Design review of a minibinder against human zinc finger SWIM domain-containing protein 7

The target was human zinc finger SWIM domain-containing protein 7, with this sequence: MAVVLPAVVEELLSEMAAAVQESARIPDEYLLSLKFLFGSSATQALDLVDRQSITLISSPSGRRVYQVLGSSSKTYTCLASCHYCSCPAFAFSVLRKSDSILCKHLLAVYLSQVMRTCQQLSVSDKQLTDILLMEKKQEA

Its site centred on a helical stretch carrying P88, A89, A91, F92 and S93, followed by the basic residues R96 and K97. Target strand residues S71, K74 and Y76, with helical K104 and H105, made up a second, more polar part.

The starting design was a 93-residue minibinder: SEPLNAVVEKEDDDYFLWIYNDNGKSVVNVRFNADGKSDAVGENLKSVSVTKKSEGVYIIDFTYIDESGEEVTVRATVTIDDEKETYTVTIQQ

In silico complex, binder last:
């Protein structure tokens, strides 16, 4: 089952992006909306962004994936265009229980896009393919 | 009873136990932590209980309907060593 963002979340992220472009920060009313929708995950996602825990990995073919440094130095792969994260909280709470919209890692990726800040890494097409194949084996 | 496979993962303070059969179908997924909170999901799951036996040792007992339609009760023992970051699961059927 593919995860689809609710329209209210897409609209919130879009409005936040416009506000950040104008004022270079997220206004407090949008931070309150994030906390209302996501609870503690909002705070944790903002912390991941502030700690620069998010890396955008790009290859010459134009493919892009995000990696987020999680707990115990474990790295999770996020596919923003597919609304996917490889972390166990995403698999359990979003996919299986359907009692959460996003995990904190995927929310952090979207917030990093809003804020236009993340670390960037250029890799070969083979290296990017190896990353994606490793995630595909873990999905089974 | 059908053969089962298990994987354990940790994220933050939560442990996730994934149990599936030889066809790759999910049987039960369990989230638990040292504070005693637990939650579980499974399509044909009838019951699940999580008991902390001792530091780093958790007993997960569950009952489900297998692919042959038989009601089966299973015990999974999860042993956690956070210092070594090792997690083992023993399944008793």
């Amino acid at each position: 089952m593919a995860v689809v963002l609710p329209a209210v979340v897409e609209e919130l992220l879009s409005e936040m992006a416009a506000a950040v472009q104008e004022s270079a920060r997220i206004p407090d009313e949008y931070l309150l909306s994030l906390k209302f929708l996501f609870g503690s995950s909002a705070t944790q996602a903002l912390d991941l962004v502030d700690r620069q825990s998010i890396t955008l990995i790009s290859s010459p073919s134009g493919r892009r994936v995000y990696q987020v440094l999680g707990s115990s130095s474990k790295t999770y792969t996020c596919l923003a265009s597919c609304h996917y994260c490889s972390c166990p909280a995403f698999a359990f709470s979003v996919l299986r229980k359907s009692d959460s919209i996003l995990c904190k890692h995927l929310l952090a990726v979207y917030l990093s896009q809003v804020m236009r800040t993340c670390q960037q890494l250029s890799v070969s097409d083979k290296q990017l393919t190896d990353i994606l194949l490793m995630e595909k084996k873990q999905e089974a | 009873s059908e053969p089962l496979n298990a994987v354990v993962e940790k994220e933050d303070d939560d442990y996730f136990l994934w149990i599936y059969n030889d066809n790759g179908k999910s049987v039960v997924n369990v989230r638990f932590n040292a504070d005693g909170k637990s939650d579980a999901v499974g399509e044909n799951l009838k019951s699940v209980s999580v008991t902390k036996k001792s530091e780093g040792v958790y007993i997960i007992d569950f009952t489900y309907i297998d692919e042959s339609g038989e009601e089966v009760t299973v015990r999974a023992t999860v042993t956690i060593d956070d210092e070594k970051e090792t997690y083992t699961v023993t399944i008793q059927q």

It met the target mainly through four strands. Binder E9, E11 and the adjoining loop residue D12 covered target P88 and the polar part, F16 and W18 lay against the helical stretch, and N29, R31, D39 and V41 extended the interface from target F92 to K97. All structures and binding effects described here were predicted by computation, and none was measured in an experiment.

Round 1 made the mutation F16Y on the binder's second strand, and computed binding went up. Tyrosine rested against target P88, A89 and F92 just as phenylalanine had. Its hydroxyl had no evident partner, so the contacts did not explain the gain. This variant became the running best.

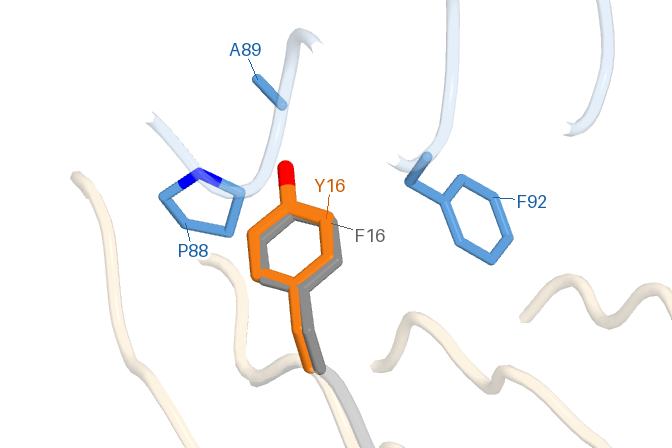
Binder F16Y beside target P88, A89 and F92, with the old side chain gray, the new one orange and target residues blue. Only one of the repeated predictions is pictured each time, with dashes for its possible hydrogen bonds; only those that persist from model to model count as bonds in the text.

Round 2 combined E11Q and R31Y, leaving computed binding about level, and neither was kept. Binder Q11 gave up a salt bridge to target K104 and hydrogen bonds to S71, Y76 and H105, bonding instead to the A89 backbone. Binder Y31 stayed against target F92 but lost the hydrogen bond to S93. New contacts may have offset the losses.

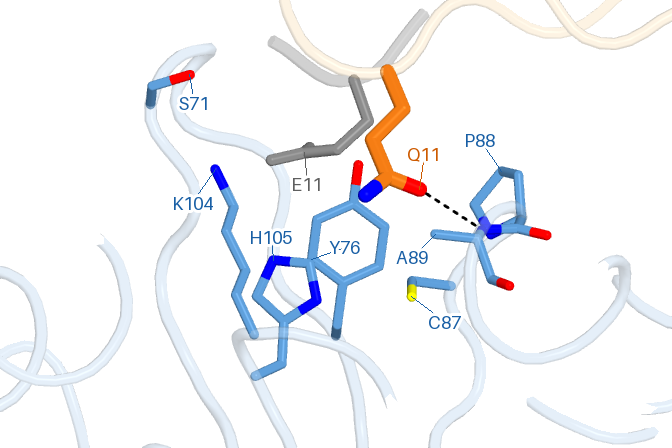
E11Q with target S71, Y76, A89, K104 and H105.

In round 3, D12Y and A40D made the design far less likely to bind, by the model. Binder D12 had formed a salt bridge with target K104, while binder A40 had only grazed target F92 and K97. The variant could not be placed reliably, so loss of the charge pair was only a possible cause.

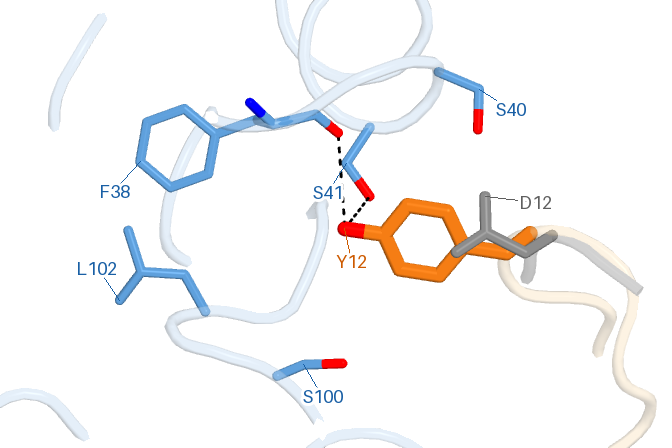
D12Y in an overlay of the old and new binders, with target F38, S40, S41, S100 and L102.

With E11L and N29D in round 4, the modelled interface deteriorated sharply. Binder L11 still lay against target Y76, P88 and H105 but could not supply glutamate's hydrogen bonds or its salt bridge to K104. Binder D29 gained a salt bridge to target R96, which suggested that the damage came from placing leucine among polar groups.

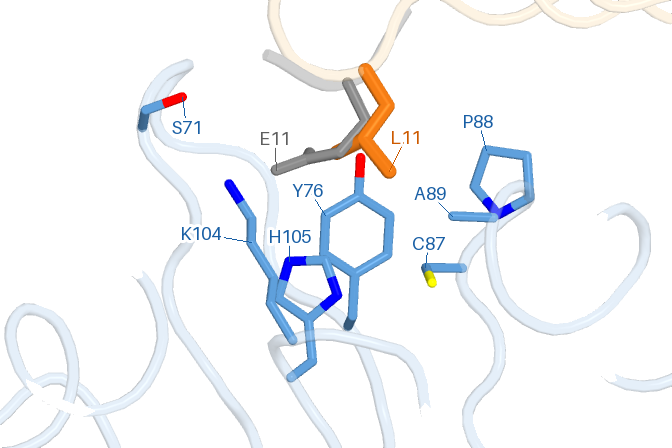
E11L with target S71, Y76, P88, K104 and H105.

Round 5 paired K10E with A40V, and computed binding hardly moved. Both binder positions skimmed the target before and after, which may explain the indifference, although binder E11 lost its hydrogen bonds to target S71 and Y76. The running best stayed as it was.

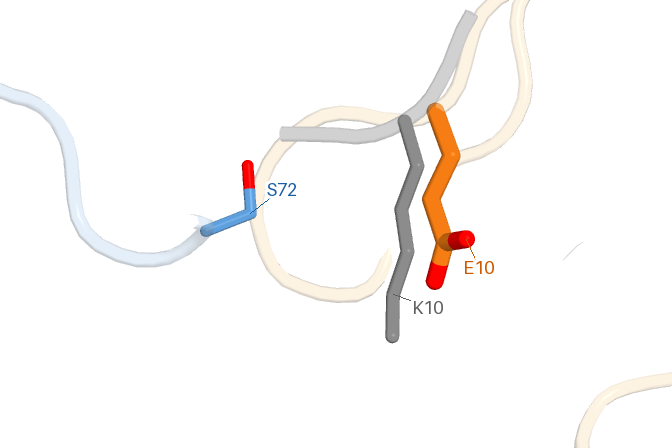
K10E near target S72.

W18F and N23S, in round 6, left the design about as likely to bind, by the model, and were set aside. Binder F18 retained tryptophan's contacts with target P88, A91 and F92 and added L95, so a smaller ring appeared sufficient. Binder loop position 23 made no lasting contact in either form.

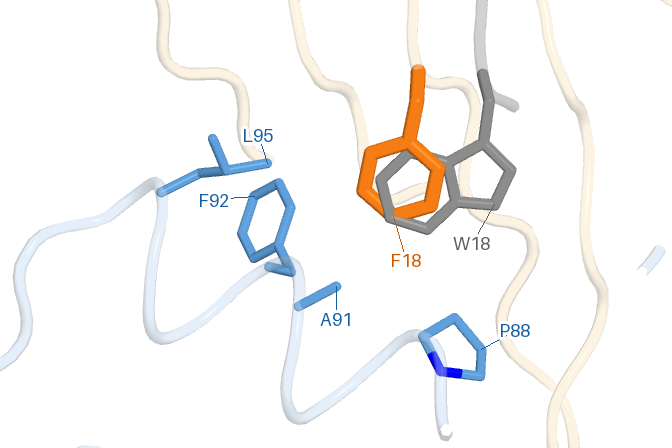
W18F with target P88, A91, F92 and L95.

Round 7 introduced V30D and V41D, and computed binding fell steeply. Binder V41 had leaned on target K97, whereas binder V30 had scarcely reached the target. No dependable pose emerged. Aspartate suits strands much less well than valine, so the binder's own sheet may have suffered.

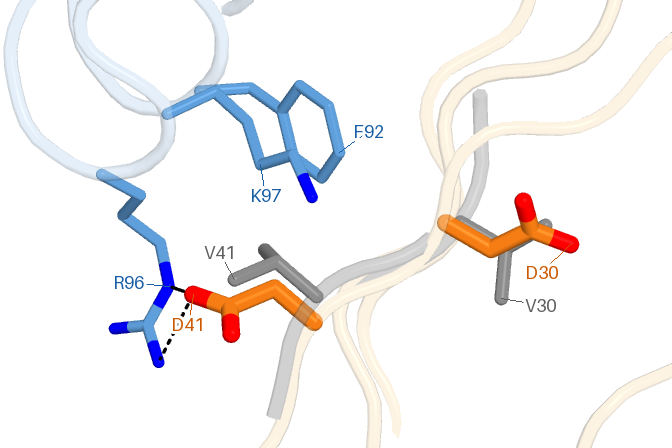
V41D and V30D with target F92, R96 and K97.

Y16L alone, in round 8, made binding far less likely, by the model. The binder's tyrosine had covered target P88, A89 and F92, and with leucine the complex had no trustworthy arrangement. A flat aromatic ring probably fitted the proline and phenylalanine in a way that a branched side chain could not.

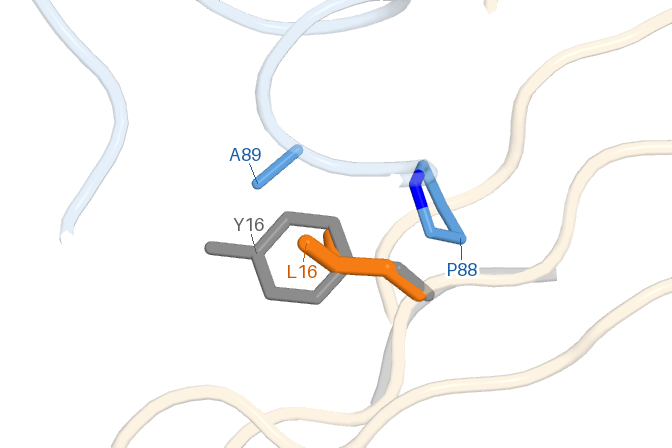
Y16L in an overlay, with target P88 and A89.

Round 9 tried K10S with R31W, and the modelled interface deteriorated badly. Binder R31 had lain against target F92 and hydrogen-bonded to S93, while binder K10 was peripheral. The new contacts were uncertain. Since tyrosine had been tolerated at position 31, tryptophan's bulk was a plausible cause, though the mutations were not separated.

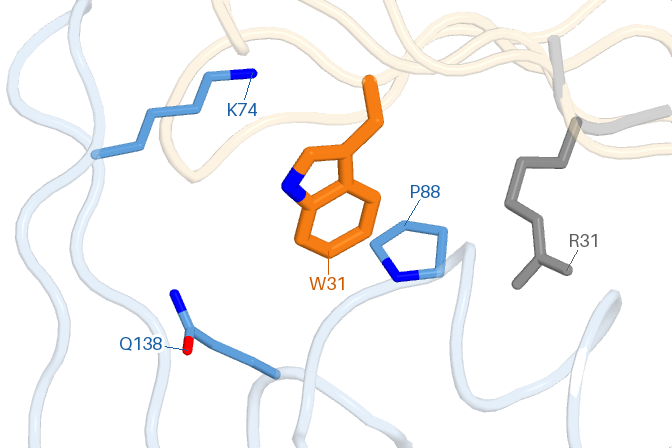
R31W in an overlay, with target K74, P88 and Q138.

Round 10 brought K10E and N29D together, and computed binding rose slightly. Binder E10 made a backbone hydrogen bond to target K74, and binder D29 added a salt bridge to target R96 while staying against F92. Extra negative charge plausibly suited this basic site. Both mutations joined F16Y in the running best.

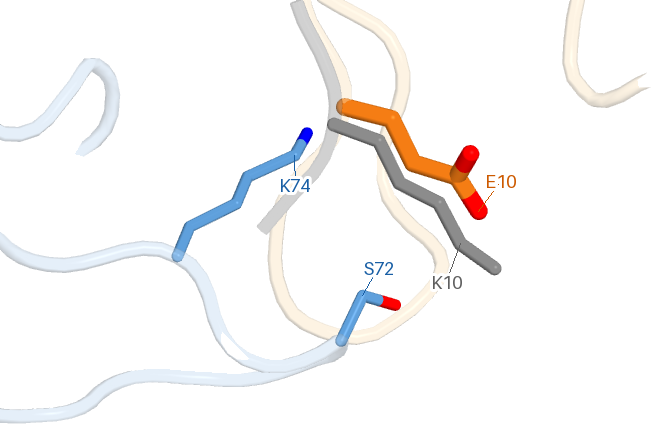
K10E with target S72 and K74.

D29M followed in round 11 and sent computed binding far down. Methionine touched target P88 and F92, but the salt bridge to R96 disappeared, the binder shifted, and hydrogen bonds from its first strand to target S71 and K74 were lost. Nonpolar contact seemed a poor substitute for the charge pair.

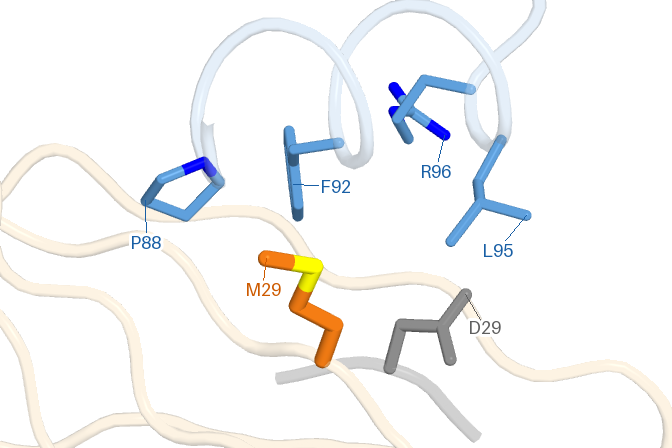
D29M with target P88, F92, L95 and R96.

After D39W in round 12, the modelled interface deteriorated. Tryptophan preserved the packing against target F92 and K97 and removed an acid from beside target D99, but it forfeited the salt bridge to K97. That attraction apparently mattered more than the nearby repulsion.

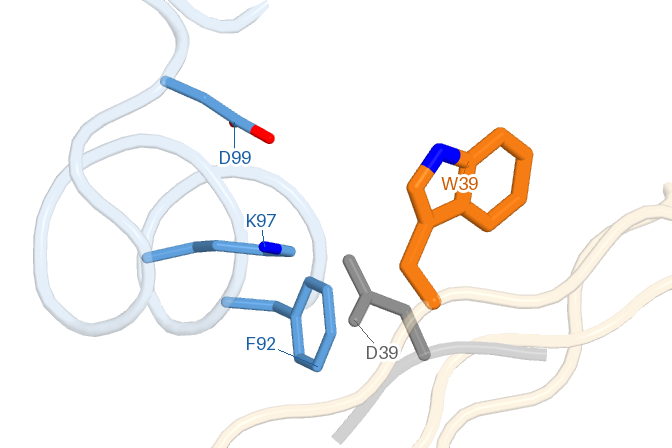
D39W with target F92, K97 and D99.

Round 13 combined E9I and E11S, giving a design much less likely to bind, by the model. Both binder glutamates had touched target P88, and E11 had also hydrogen-bonded to target S71 and Y76. Serine may have been too short to fill that space, but the pose was too uncertain to tell.

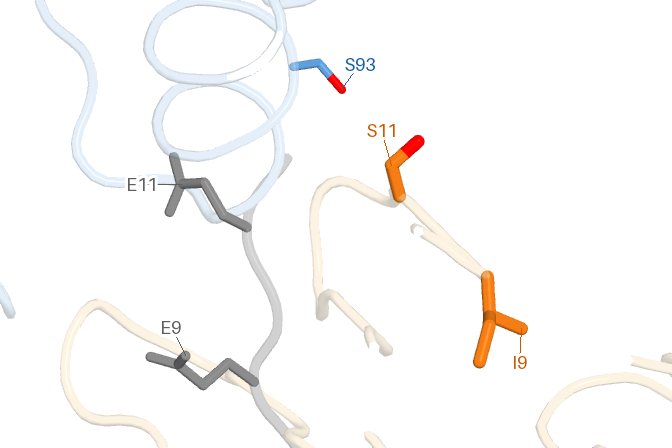
E11S and E9I in an overlay, with target S93.

Round 14 made the reversal Y16F, and computed binding probably went down. The ring still met target P88, A89 and F92, but the binder moved, and its E10 and E11 lost hydrogen bonds to target K74 and S71. This tentatively agreed with round 1, and tyrosine stayed.

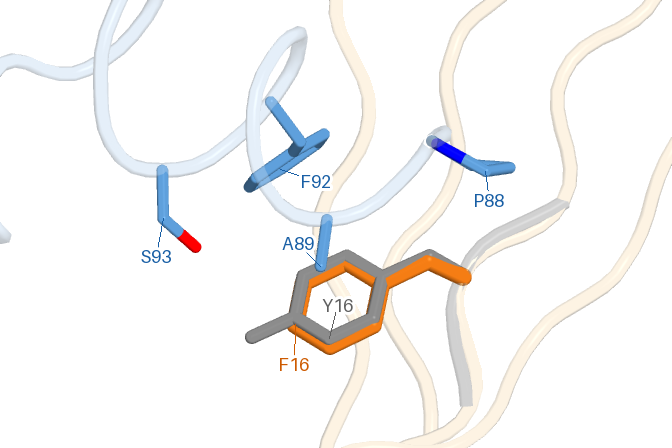
Y16F in an overlay, with target P88, A89, F92 and S93.

In round 15, D29Q lowered computed binding greatly. Glutamine lay against target F92 and R96 without forming a salt bridge. Taken with the methionine result, this suggested that binder position 29 preferred a short side chain, ideally an acidic one.

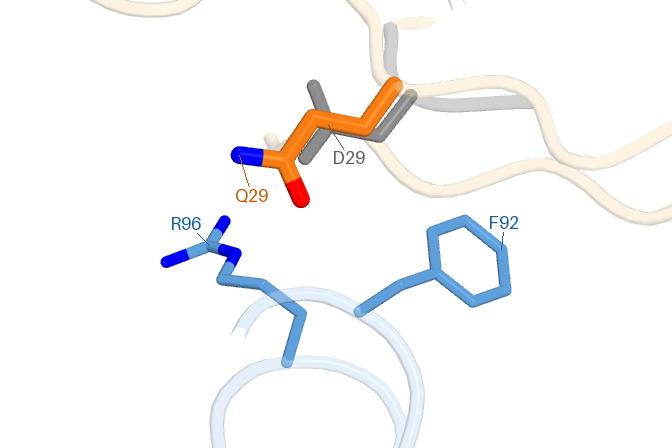
D29Q with target F92 and R96.

Round 16 tested E11V and D12W, and the modelled interface deteriorated severely. The binder's acids had provided hydrogen bonds to target S71 and Y76 and a salt bridge to K104. Their hydrophobic replacements yielded no credible pose, perhaps because they mismatched this polar patch.

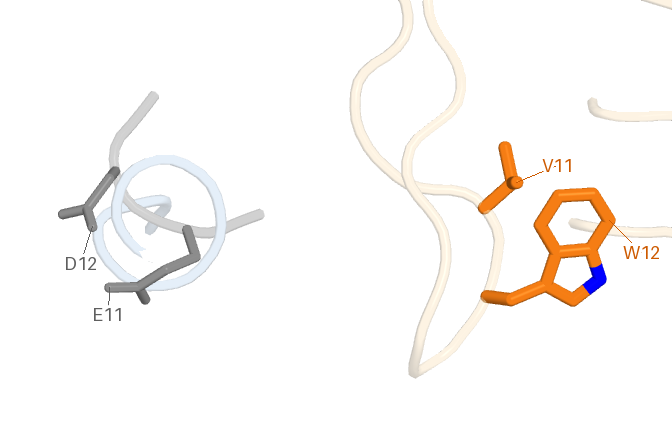
E11V and D12W in an overlay of the old and new binders.

E9F and S26Y, in round 17, produced a large drop in computed binding. Binder E9 had rested on target P88, and binder S26 had only brushed target R96. The variant could not be positioned with confidence, and those modest contacts did not explain the drop.

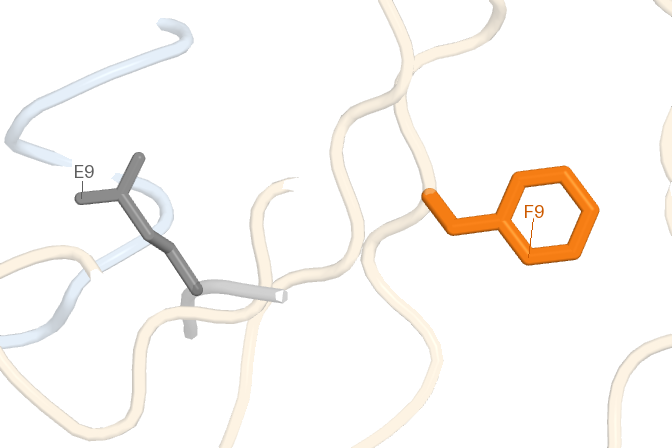
E9F in an overlay of the old and new binders.

Round 18 paired W18F with V41Y, and the modelled interface improved slightly, so both were kept. Binder F18 still met target P88, A91 and F92, and binder Y41 lay against target R96 and K97 as valine had. Binder E11 lost its hydrogen bonds to target S71 and Y76, while binder D12 gained one to S71. Tyrosine may have covered the long basic side chains more fully, but neither mutation was tested alone.

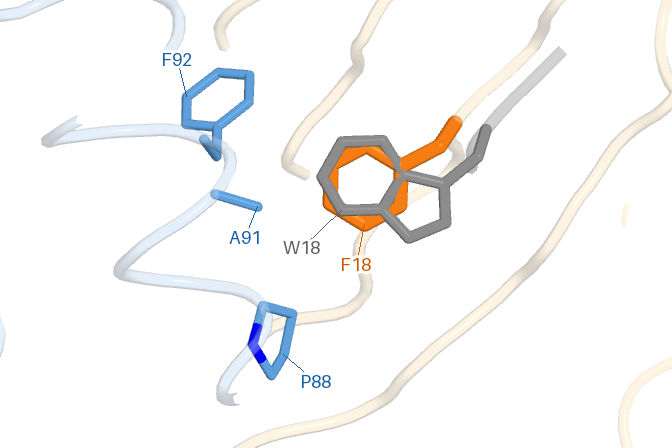
W18F with target P88, A91 and F92.

The best design overall came from round 18 and carried K10E, F16Y, W18F, N29D and V41Y. By the model, it was far more likely to bind than the start, and its interface was predicted with moderate confidence. Its sequence was: SEPLNAVVEEEDDDYYLFIYNDNGKSVVDVRFNADGKSDAYGENLKSVSVTKKSEGVYIIDFTYIDESGEEVTVRATVTIDDEKETYTVTIQQ

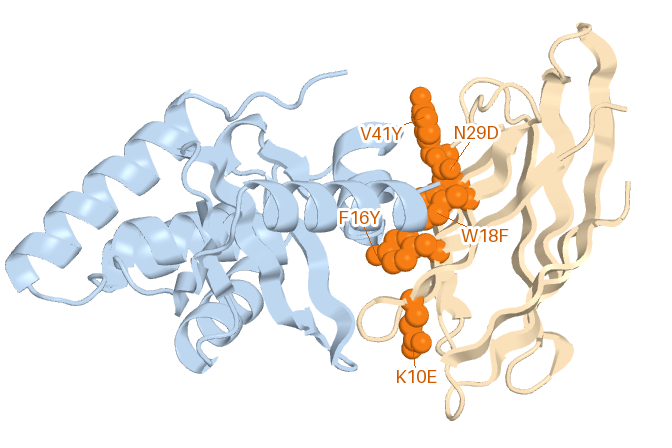
The whole final complex, with the target pale blue, the binder pale orange and side chains that differ from the start as orange spheres.

The predictions favored an aromatic centre flanked by acids. Over target P88 and F92, they preferred tyrosine at binder position 16 and accepted phenylalanine or tryptophan at 18. Aspartates at binder positions 12, 29 and 39 paired with target K104, R96 and K97, respectively, with single mutations supporting the choices at 29 and 39. Binder position 11 appeared to need a long polar side chain, glutamate or glutamine, although its particular hydrogen bonds could change without evident cost. Binder R31 suited target F92 and S93, and binder Y41 suited target R96 and K97.

On the binder, the predictions argued against leucine at 16, longer neutral residues at 29 and tryptophan at 39. Paired mutations gave less certain grounds for avoiding hydrophobic replacements of the acids at 9, 11 and 12, tryptophan at 31, and aspartate at strand positions 30, 40 and 41.